Engineer: What is the starting design, and how does it sit? It is a nanobody against a nuclear transport factor 2 family protein from Mycobacteriaceae.

The target sequence is MSAEVNRALTLRFFDHWFSGRIDDALALVAEDFTFTVPGDPARFPLAGTYDRTGWTDMLARVGAVMPEGVSADILACVADDEQAVVVAHTFGTSRTGRRYDNDLCYVVRIADGRLASCREYLETIHANDVLAEGV

The starting nanobody is QVQLQESGGGLVQAGGSLRLSCVASGRTISDDLMVWFRQAPGKERKFVAAILDSVTAYAESVKGRFTISRDNAKNTVHLQMNSLKPEDTAVYYCHSTDYSRGEDYWGKGTQVTVSS

In silico complex, binder last:
């Protein structure tokens, strides 16, 4: 497609996601969409590659730890005709009162007007301490 | 019963202009990704222009000469084609991505012929 359309689709996906409109976010992704959190699952249990259902399940597990949700500030979005990169700061308060603050980079691939994949790069020590508790 | 119908094609001299229209029926296209493609004889179908909300995009070969626009009140997408070249000769197709239903729709195309 084009960088401009890819950027707009990507930002729409993140707006739906972090506003809790998960069905609307899934409407923008391909049928074979994957969401990847790099890392060693033995050390960071949220690491893995998730299909659409797996991603929804992972979001529910995070939601159980973060009952008021995780908020995101989009700091940048840069795209070309194949991909978009989103730089974000995510934050919230856990069920046990712990503060979550993380800086993230997402790499999104777009094909045929839909998101084909999303890779989430984050600071894993803090994420593990707050979000992976009880996984 | 969703249909996309292109119109506005024809024969025009090089340097001339044409305005294509794509009218949708059976659903509202205001939230869709709308794309114009073109296909020259014996060639693959190629991207020309796209519109999503107010965001527009163009193939490098048509930038500055073509303008895509949307009239939501008439459920219509337009392609204004200026400074036409013989290389622009093709069948032009309108395409819609319907995110709410996960479906894609194609028009039947309109012929544009640019003579030198």

Analyst: All structures and binding changes here are a model's predictions, not measurements. Numbering runs sequentially along each chain, without an antibody scheme.

The nanobody rests against the target's N-terminal helix. Its framework Phe47 meets target Met1, and Leu33 in CDR1 lies on Val5. In CDR2, Leu52 contacts Leu9 and Arg12, Asp53 forms a salt bridge with Arg12, and Val55 touches Glu4. In CDR3, Tyr99 packs against Leu9, Leu28 and Arg114 and hydrogen-bonds to the Gly113 backbone, while Asp104 pairs with Arg114.

Engineer: The first trial changes the binder's leucine 33 to phenylalanine and tyrosine 99 to isoleucine. What happens?

Analyst: The pair is predicted to diminish binding sharply, and the model cannot place the variant reliably. A bulkier ring may crowd target Val5, and isoleucine cannot make tyrosine's side-chain hydrogen bond, but the effects are inseparable here.

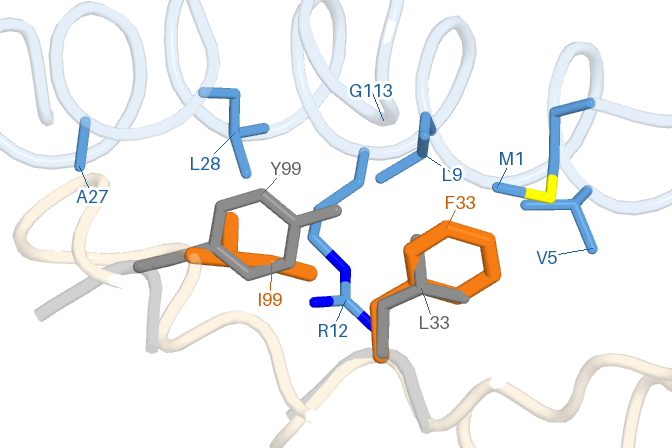
Leucine 33 to phenylalanine and tyrosine 99 to isoleucine, overlaid on the earlier pose near Val5, Leu9 and Gly113, with old side chains gray, new ones orange and target residues blue. Here and below, any dashes link polar atoms that lie close in one sampled model; the text goes by what most predictions agree on, which may be fewer bonds.

Engineer: What about leucine 52 to asparagine?

Analyst: It is far inferior by the score, with no dependable pose. Leucine covers target Leu9 and part of Arg12, and a polar amide probably suits that greasy surface poorly.

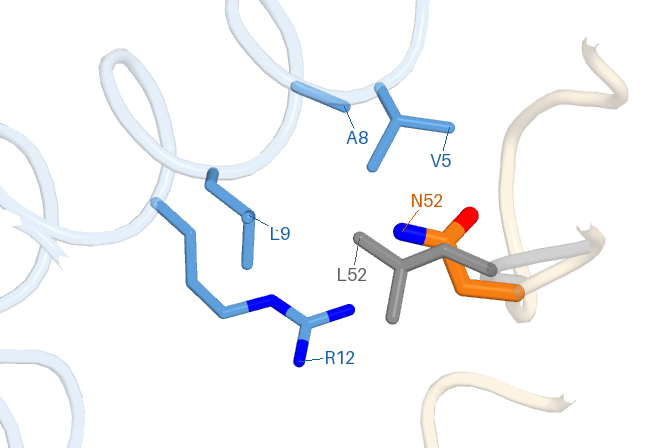
Leucine 52 to asparagine, overlaid on the earlier pose near target Leu9 and Arg12.

Engineer: And threonine 56 to arginine with glycine 102 to tyrosine?

Analyst: The modelled interaction gets stronger, so this becomes the incumbent. Glycine only grazes target Arg114, whereas Tyr102 lies against Ala27, Val29 and Arg114, hydrogen-bonding to Arg52 and the backbone of Val29, Ala30 and Glu31. Thr56 brushes Glu4, but Arg56 finds no lasting partner. The contacts point to the tyrosine, though this trial does not isolate it.

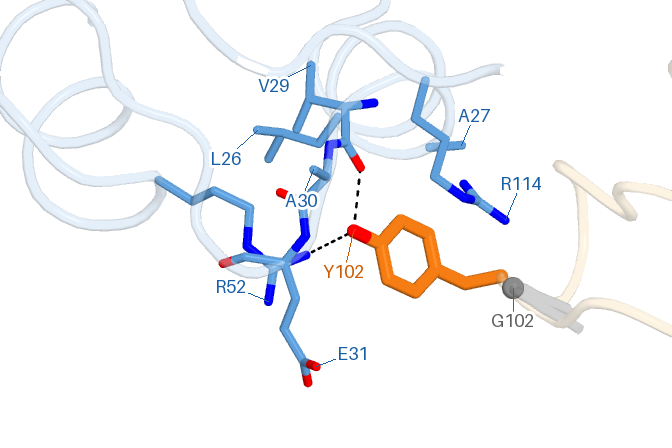
Glycine 102 to tyrosine, with target Ala27, Val29, Ala30, Glu31 and Arg52.

Engineer: How does leucine 52 to glutamine fare alongside tyrosine 99 to phenylalanine?

Analyst: That variant is much less likely to bind, by the model, and its placement is uncertain. It puts an amide beside hydrophobic target Leu9 and removes the hydroxyl that can bond to Gly113. Either could be responsible.

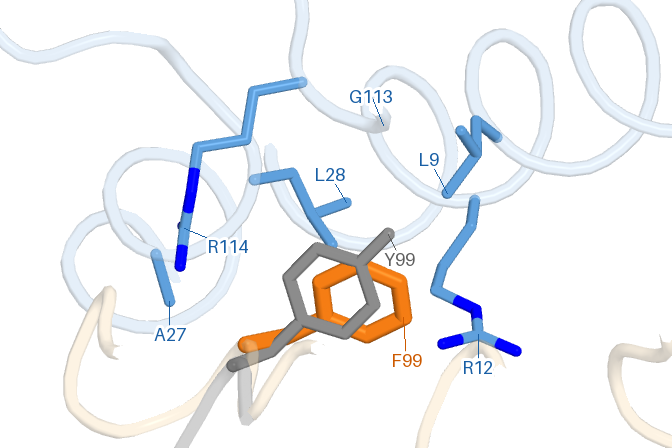
Tyrosine 99 to phenylalanine, overlaid on the earlier pose near target Leu9, Leu28 and Gly113.

Engineer: Suppose we take tyrosine 99 to methionine and glutamate 103 to asparagine?

Analyst: This is expected to hurt badly, and no trustworthy pose emerges. Glu103 only skims target Arg114, so I suspect the loss of Tyr99's ring and hydroxyl, although removing a negative charge near arginine could contribute.

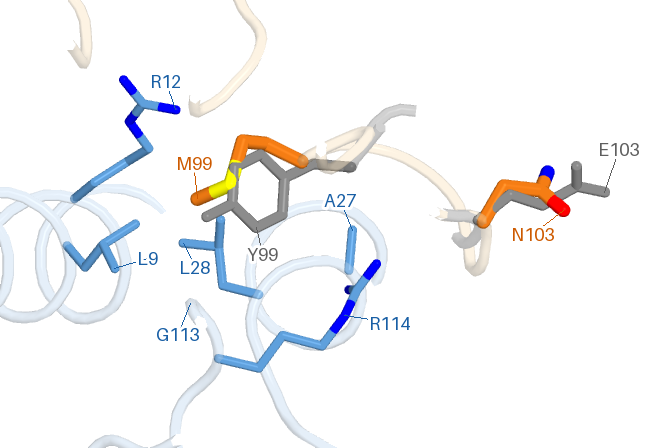
Tyrosine 99 to methionine and glutamate 103 to asparagine, overlaid on the earlier pose near target Leu28, Gly113 and Arg114.

Engineer: What does tyrosine 102 to phenylalanine do?

Analyst: The modelled interaction gets weaker. Phenylalanine rests on target Arg52 but loses the tyrosine's hydrogen bonds and other packing. Only a hydroxyl differs, which suggests that this site rewards a polar tip.

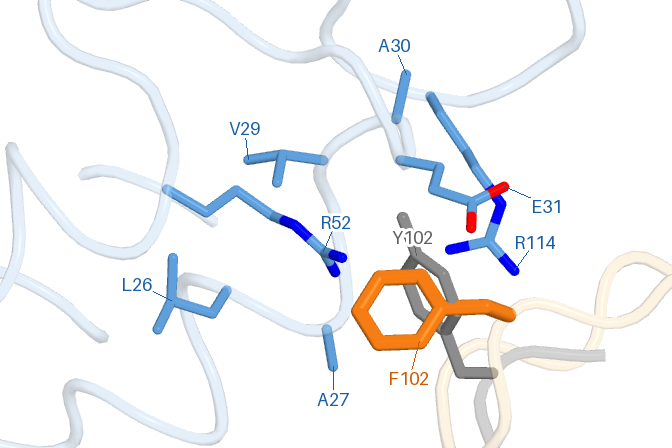
Tyrosine 102 to phenylalanine, with target Val29, Ala30, Glu31 and Arg52.

Engineer: And leucine 33 to glutamate?

Analyst: By the score it is far inferior, and the model finds no convincing arrangement. A charge replaces the hydrophobic contact with target Val5, and shielding a carboxylate from water there is probably costly.

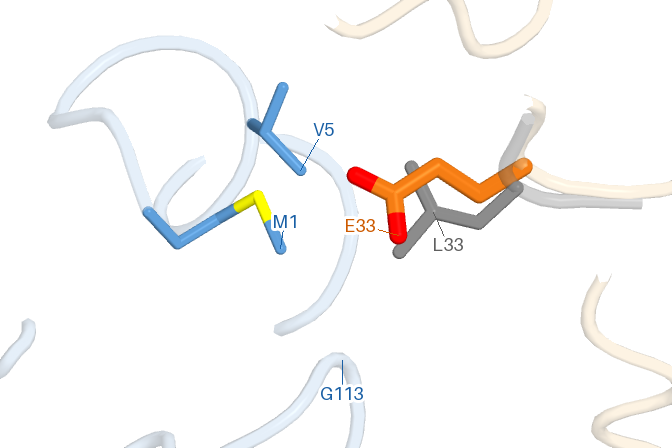
Leucine 33 to glutamate, overlaid on the earlier pose near target Met1 and Val5.

Engineer: What comes of aspartate 53 to tryptophan with tyrosine 102 to glutamine?

Analyst: Together they are predicted to boost binding, and both enter the incumbent. Position 53 trades its salt bridge for packing across target Ala8, Leu9 and Arg12, where a broad ring can cover the helix face. Gln102 loses tyrosine's packing but hydrogen-bonds to Arg52 and the Leu26 backbone.

Elsewhere, the binder's Glu103 gains a backbone hydrogen bond to Arg114, while Leu52 comes off Arg12 and Tyr99 off Arg114. Neither substitution can claim the gain alone.

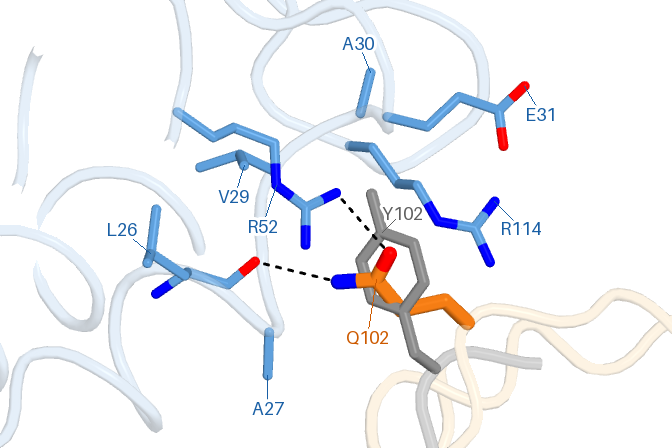
Tyrosine 102 to glutamine, with target Leu26, Ala27 and Arg52.

Engineer: How about alanine 57 to glycine and aspartate 98 to histidine?

Analyst: They are expected to hurt. Before and after, position 57 only brushes target Ser2, Glu4 and Val5, and position 98 Arg114. The binder's Leu52 and Val55 gain packing, but Leu33 leaves Val5, and the hydrogen bonds from Gln102 to Arg52 and Glu103 to Arg114 disappear. The cost may therefore be indirect, through shifted loops.

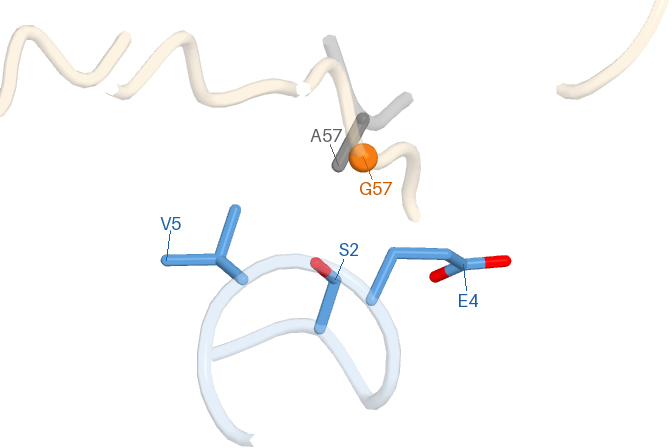
Alanine 57 to glycine, with target Ser2, Glu4 and Val5.

Engineer: And leucine 33 to phenylalanine with tyrosine 99 to glutamate?

Analyst: The model makes binding far less likely and settles on no reliable pose. Leu33 contacts target Met1 and Val5 in the incumbent, where a ring may fit poorly, and glutamate brings charge toward Leu9 and Leu28. The blame cannot be divided.

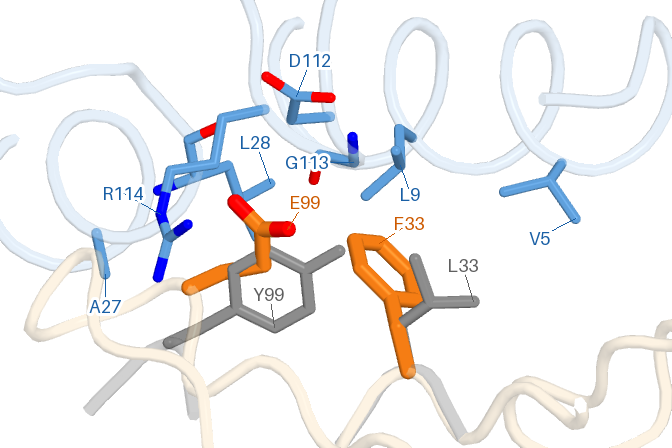
Leucine 33 to phenylalanine and tyrosine 99 to glutamate, overlaid on the earlier pose near target Val5, Leu9 and Leu28.

Engineer: What happens with leucine 52 to phenylalanine?

Analyst: The modelled interaction gets much weaker. The ring extends from target Leu9 to Ala8 and Arg12, and Val55 picks up Val5, but the neighboring Trp53 loses Ala8 and Leu9. The two rings seem to compete for one patch. Taken with the asparagine result, this suggests position 52 needs both hydrophobicity and modest size.

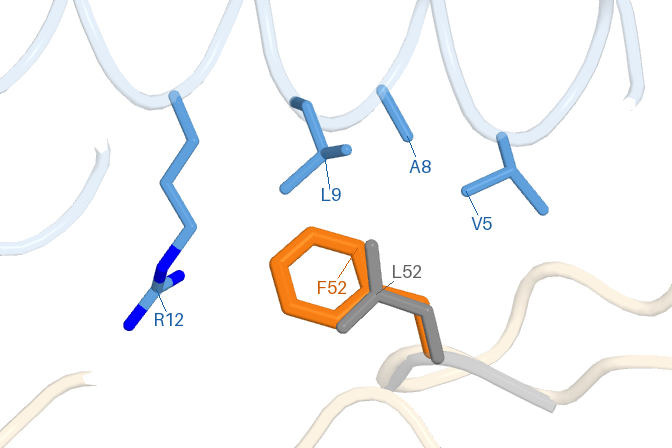
Leucine 52 to phenylalanine, with target Ala8, Leu9 and Arg12.

Engineer: And arginine 56 to threonine?

Analyst: This reversion is superior by the score and becomes the incumbent. Arginine has no stable partner, threonine just reaches target Glu4, and the adjacent Val55 gains packing on Ala8. A short, branched side chain may seat CDR2 better, though these contacts explain little.

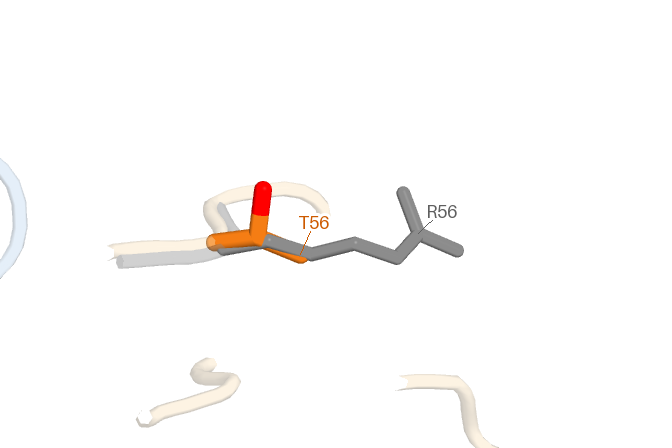
Arginine 56 to threonine, with no target residue near enough to be drawn.

Engineer: What about tryptophan 53 to aspartate with glutamine 102 to isoleucine?

Analyst: Binding is predicted to diminish greatly. The salt bridge to target Arg12 returns at the expense of tryptophan's packing. Position 102 touches only lightly either way, since Gln102's hydrogen bonds are absent in this incumbent. The binder's Asp98 and Arg101 gain backbone hydrogen bonds to Arg114, but Asp104 loses its salt bridge and Ala57 its packing on Glu4, so several causes are possible.

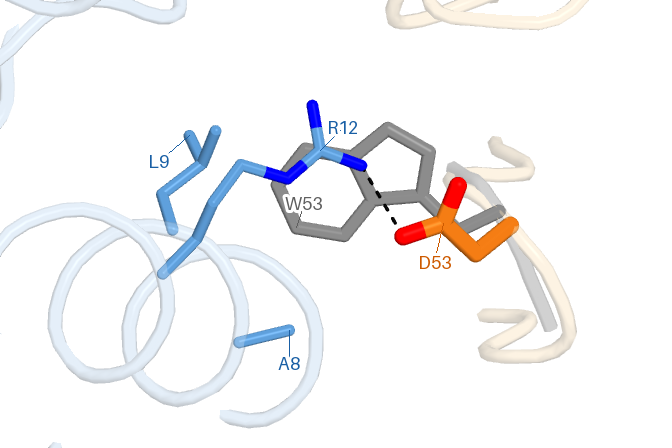
Tryptophan 53 to aspartate, with target Ala8, Leu9 and Arg12.

Engineer: And tryptophan 53 to aspartate with glutamate 103 to lysine?

Analyst: This variant is far less likely to bind, by the model. Asp53 again pairs with target Arg12, and Ala57 leaves Glu4. Lys103 keeps the backbone hydrogen bond to Arg114, though it may add charge repulsion. Losing tryptophan is common to both trials, suggesting that its packing outweighs the salt bridge.

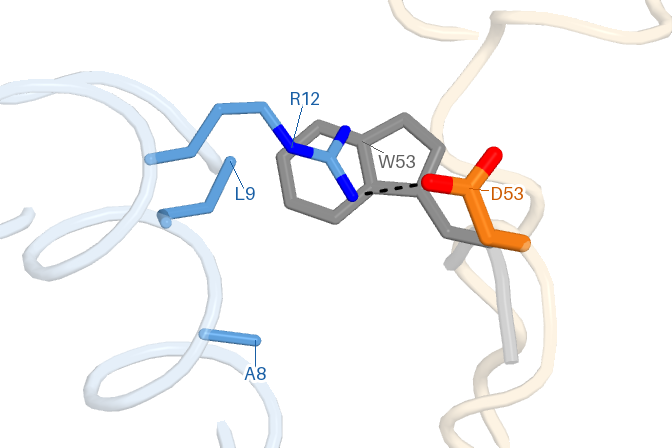
Tryptophan 53 to aspartate, beside target Arg12, Ala8 and Leu9.

Engineer: How do leucine 33 to alanine and aspartate 104 to arginine fare?

Analyst: They are expected to hurt severely, leaving the pose unresolved. Alanine may be too short to cover target Val5, and arginine replaces the salt bridge to Arg114 with a like charge. Either might suffice.

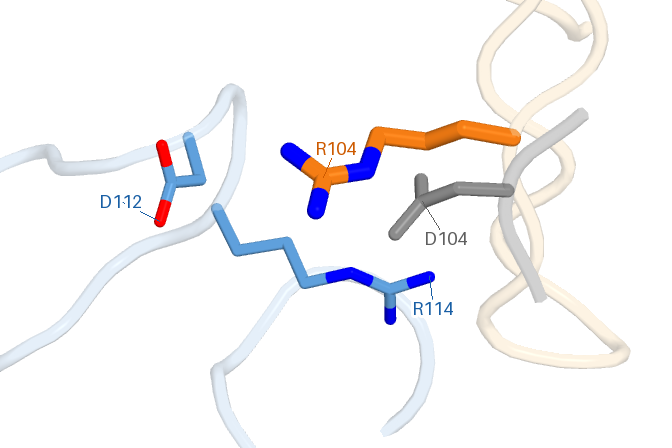
Aspartate 104 to arginine, with target Asp112 and Arg114.

Engineer: What of alanine 57 to tryptophan with tyrosine 99 to valine?

Analyst: The pair is far inferior by the score, with no credible placement. Ala57 now sits against target Glu4, perhaps leaving little room for tryptophan, and valine lacks tyrosine's reach and hydroxyl.

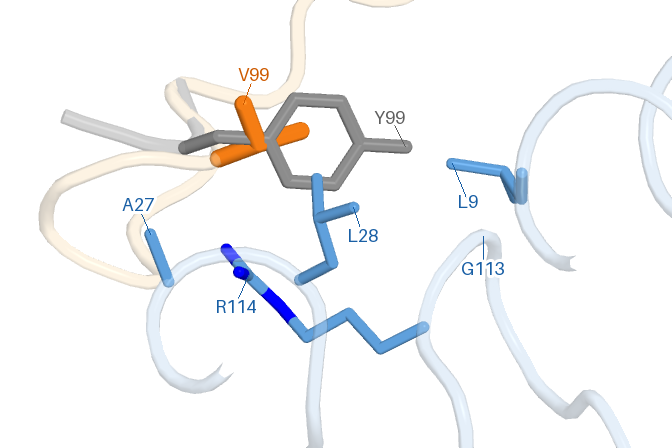
Tyrosine 99 to valine, overlaid on the earlier pose near target Leu9, Leu28 and Gly113.

Engineer: And tyrosine 99 to isoleucine alone?

Analyst: The modelled interaction gets far weaker, again without a reliable pose. This isolates position 99, where hydrophobicity alone appears insufficient. Tyrosine packs against target Leu9, Leu28 and Arg114 while bonding to the Gly113 backbone, a combination none of its replacements is likely to reproduce.

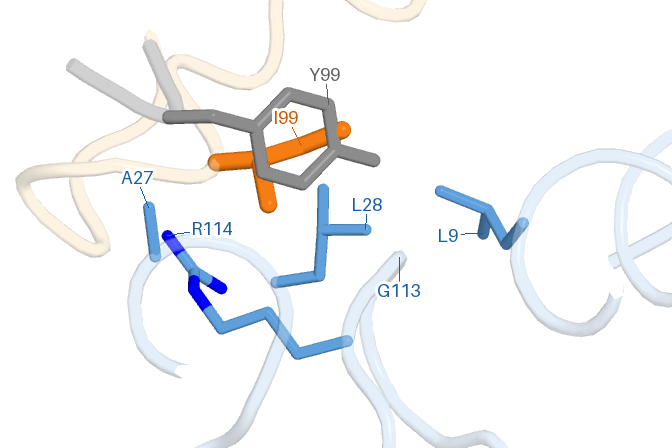
Tyrosine 99 to isoleucine, with target Leu9, Leu28, Gly113 and Arg114.

Engineer: Which design comes out best overall?

Analyst: The one carrying aspartate 53 to tryptophan and glycine 102 to glutamine, with Thr56 restored. It is far superior to the start by the score, and its interface is confidently predicted.

Its sequence is QVQLQESGGGLVQAGGSLRLSCVASGRTISDDLMVWFRQAPGKERKFVAAILWSVTAYAESVKGRFTISRDNAKNTVHLQMNSLKPEDTAVYYCHSTDYSRQEDYWGKGTQVTVSS

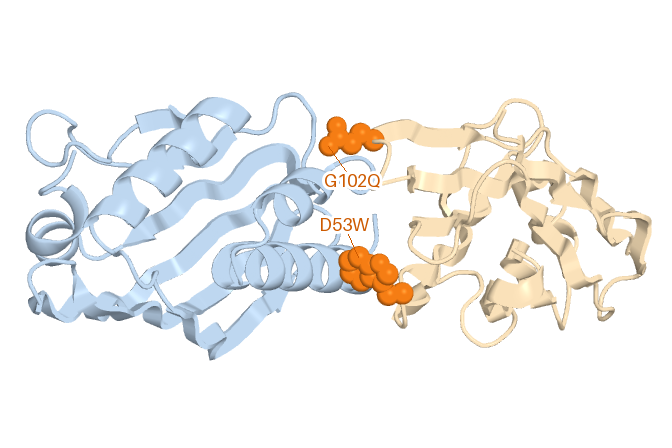
The final complex, with the target pale blue, the binder pale orange and side chains that differ from the start as orange spheres.

Engineer: So what does this target want from a binder?

Analyst: The predictions favor hydrophobic cover along its N-terminus and first helix: binder Val35 and Phe47 on Met1, Leu33 on Val5, Leu52 on Leu9, Val55 and Ala57 near Glu4, and probably the broad Trp53 across Ala8, Leu9 and Arg12. In CDR3, they favor Tyr99 for both packing and hydrogen bonding, with acidic Asp104 and the Glu103 backbone engaging Arg114. A polar tip seems preferable at 102, though its final contacts are light, and threonine is favored over arginine at 56.

They argue against replacing Tyr99, putting charge at 33, or placing an amide or a large ring at 52. With less certainty, because those substitutions come in pairs, they also discourage resizing 33 or 57 and bringing positive charge toward the target's Arg114.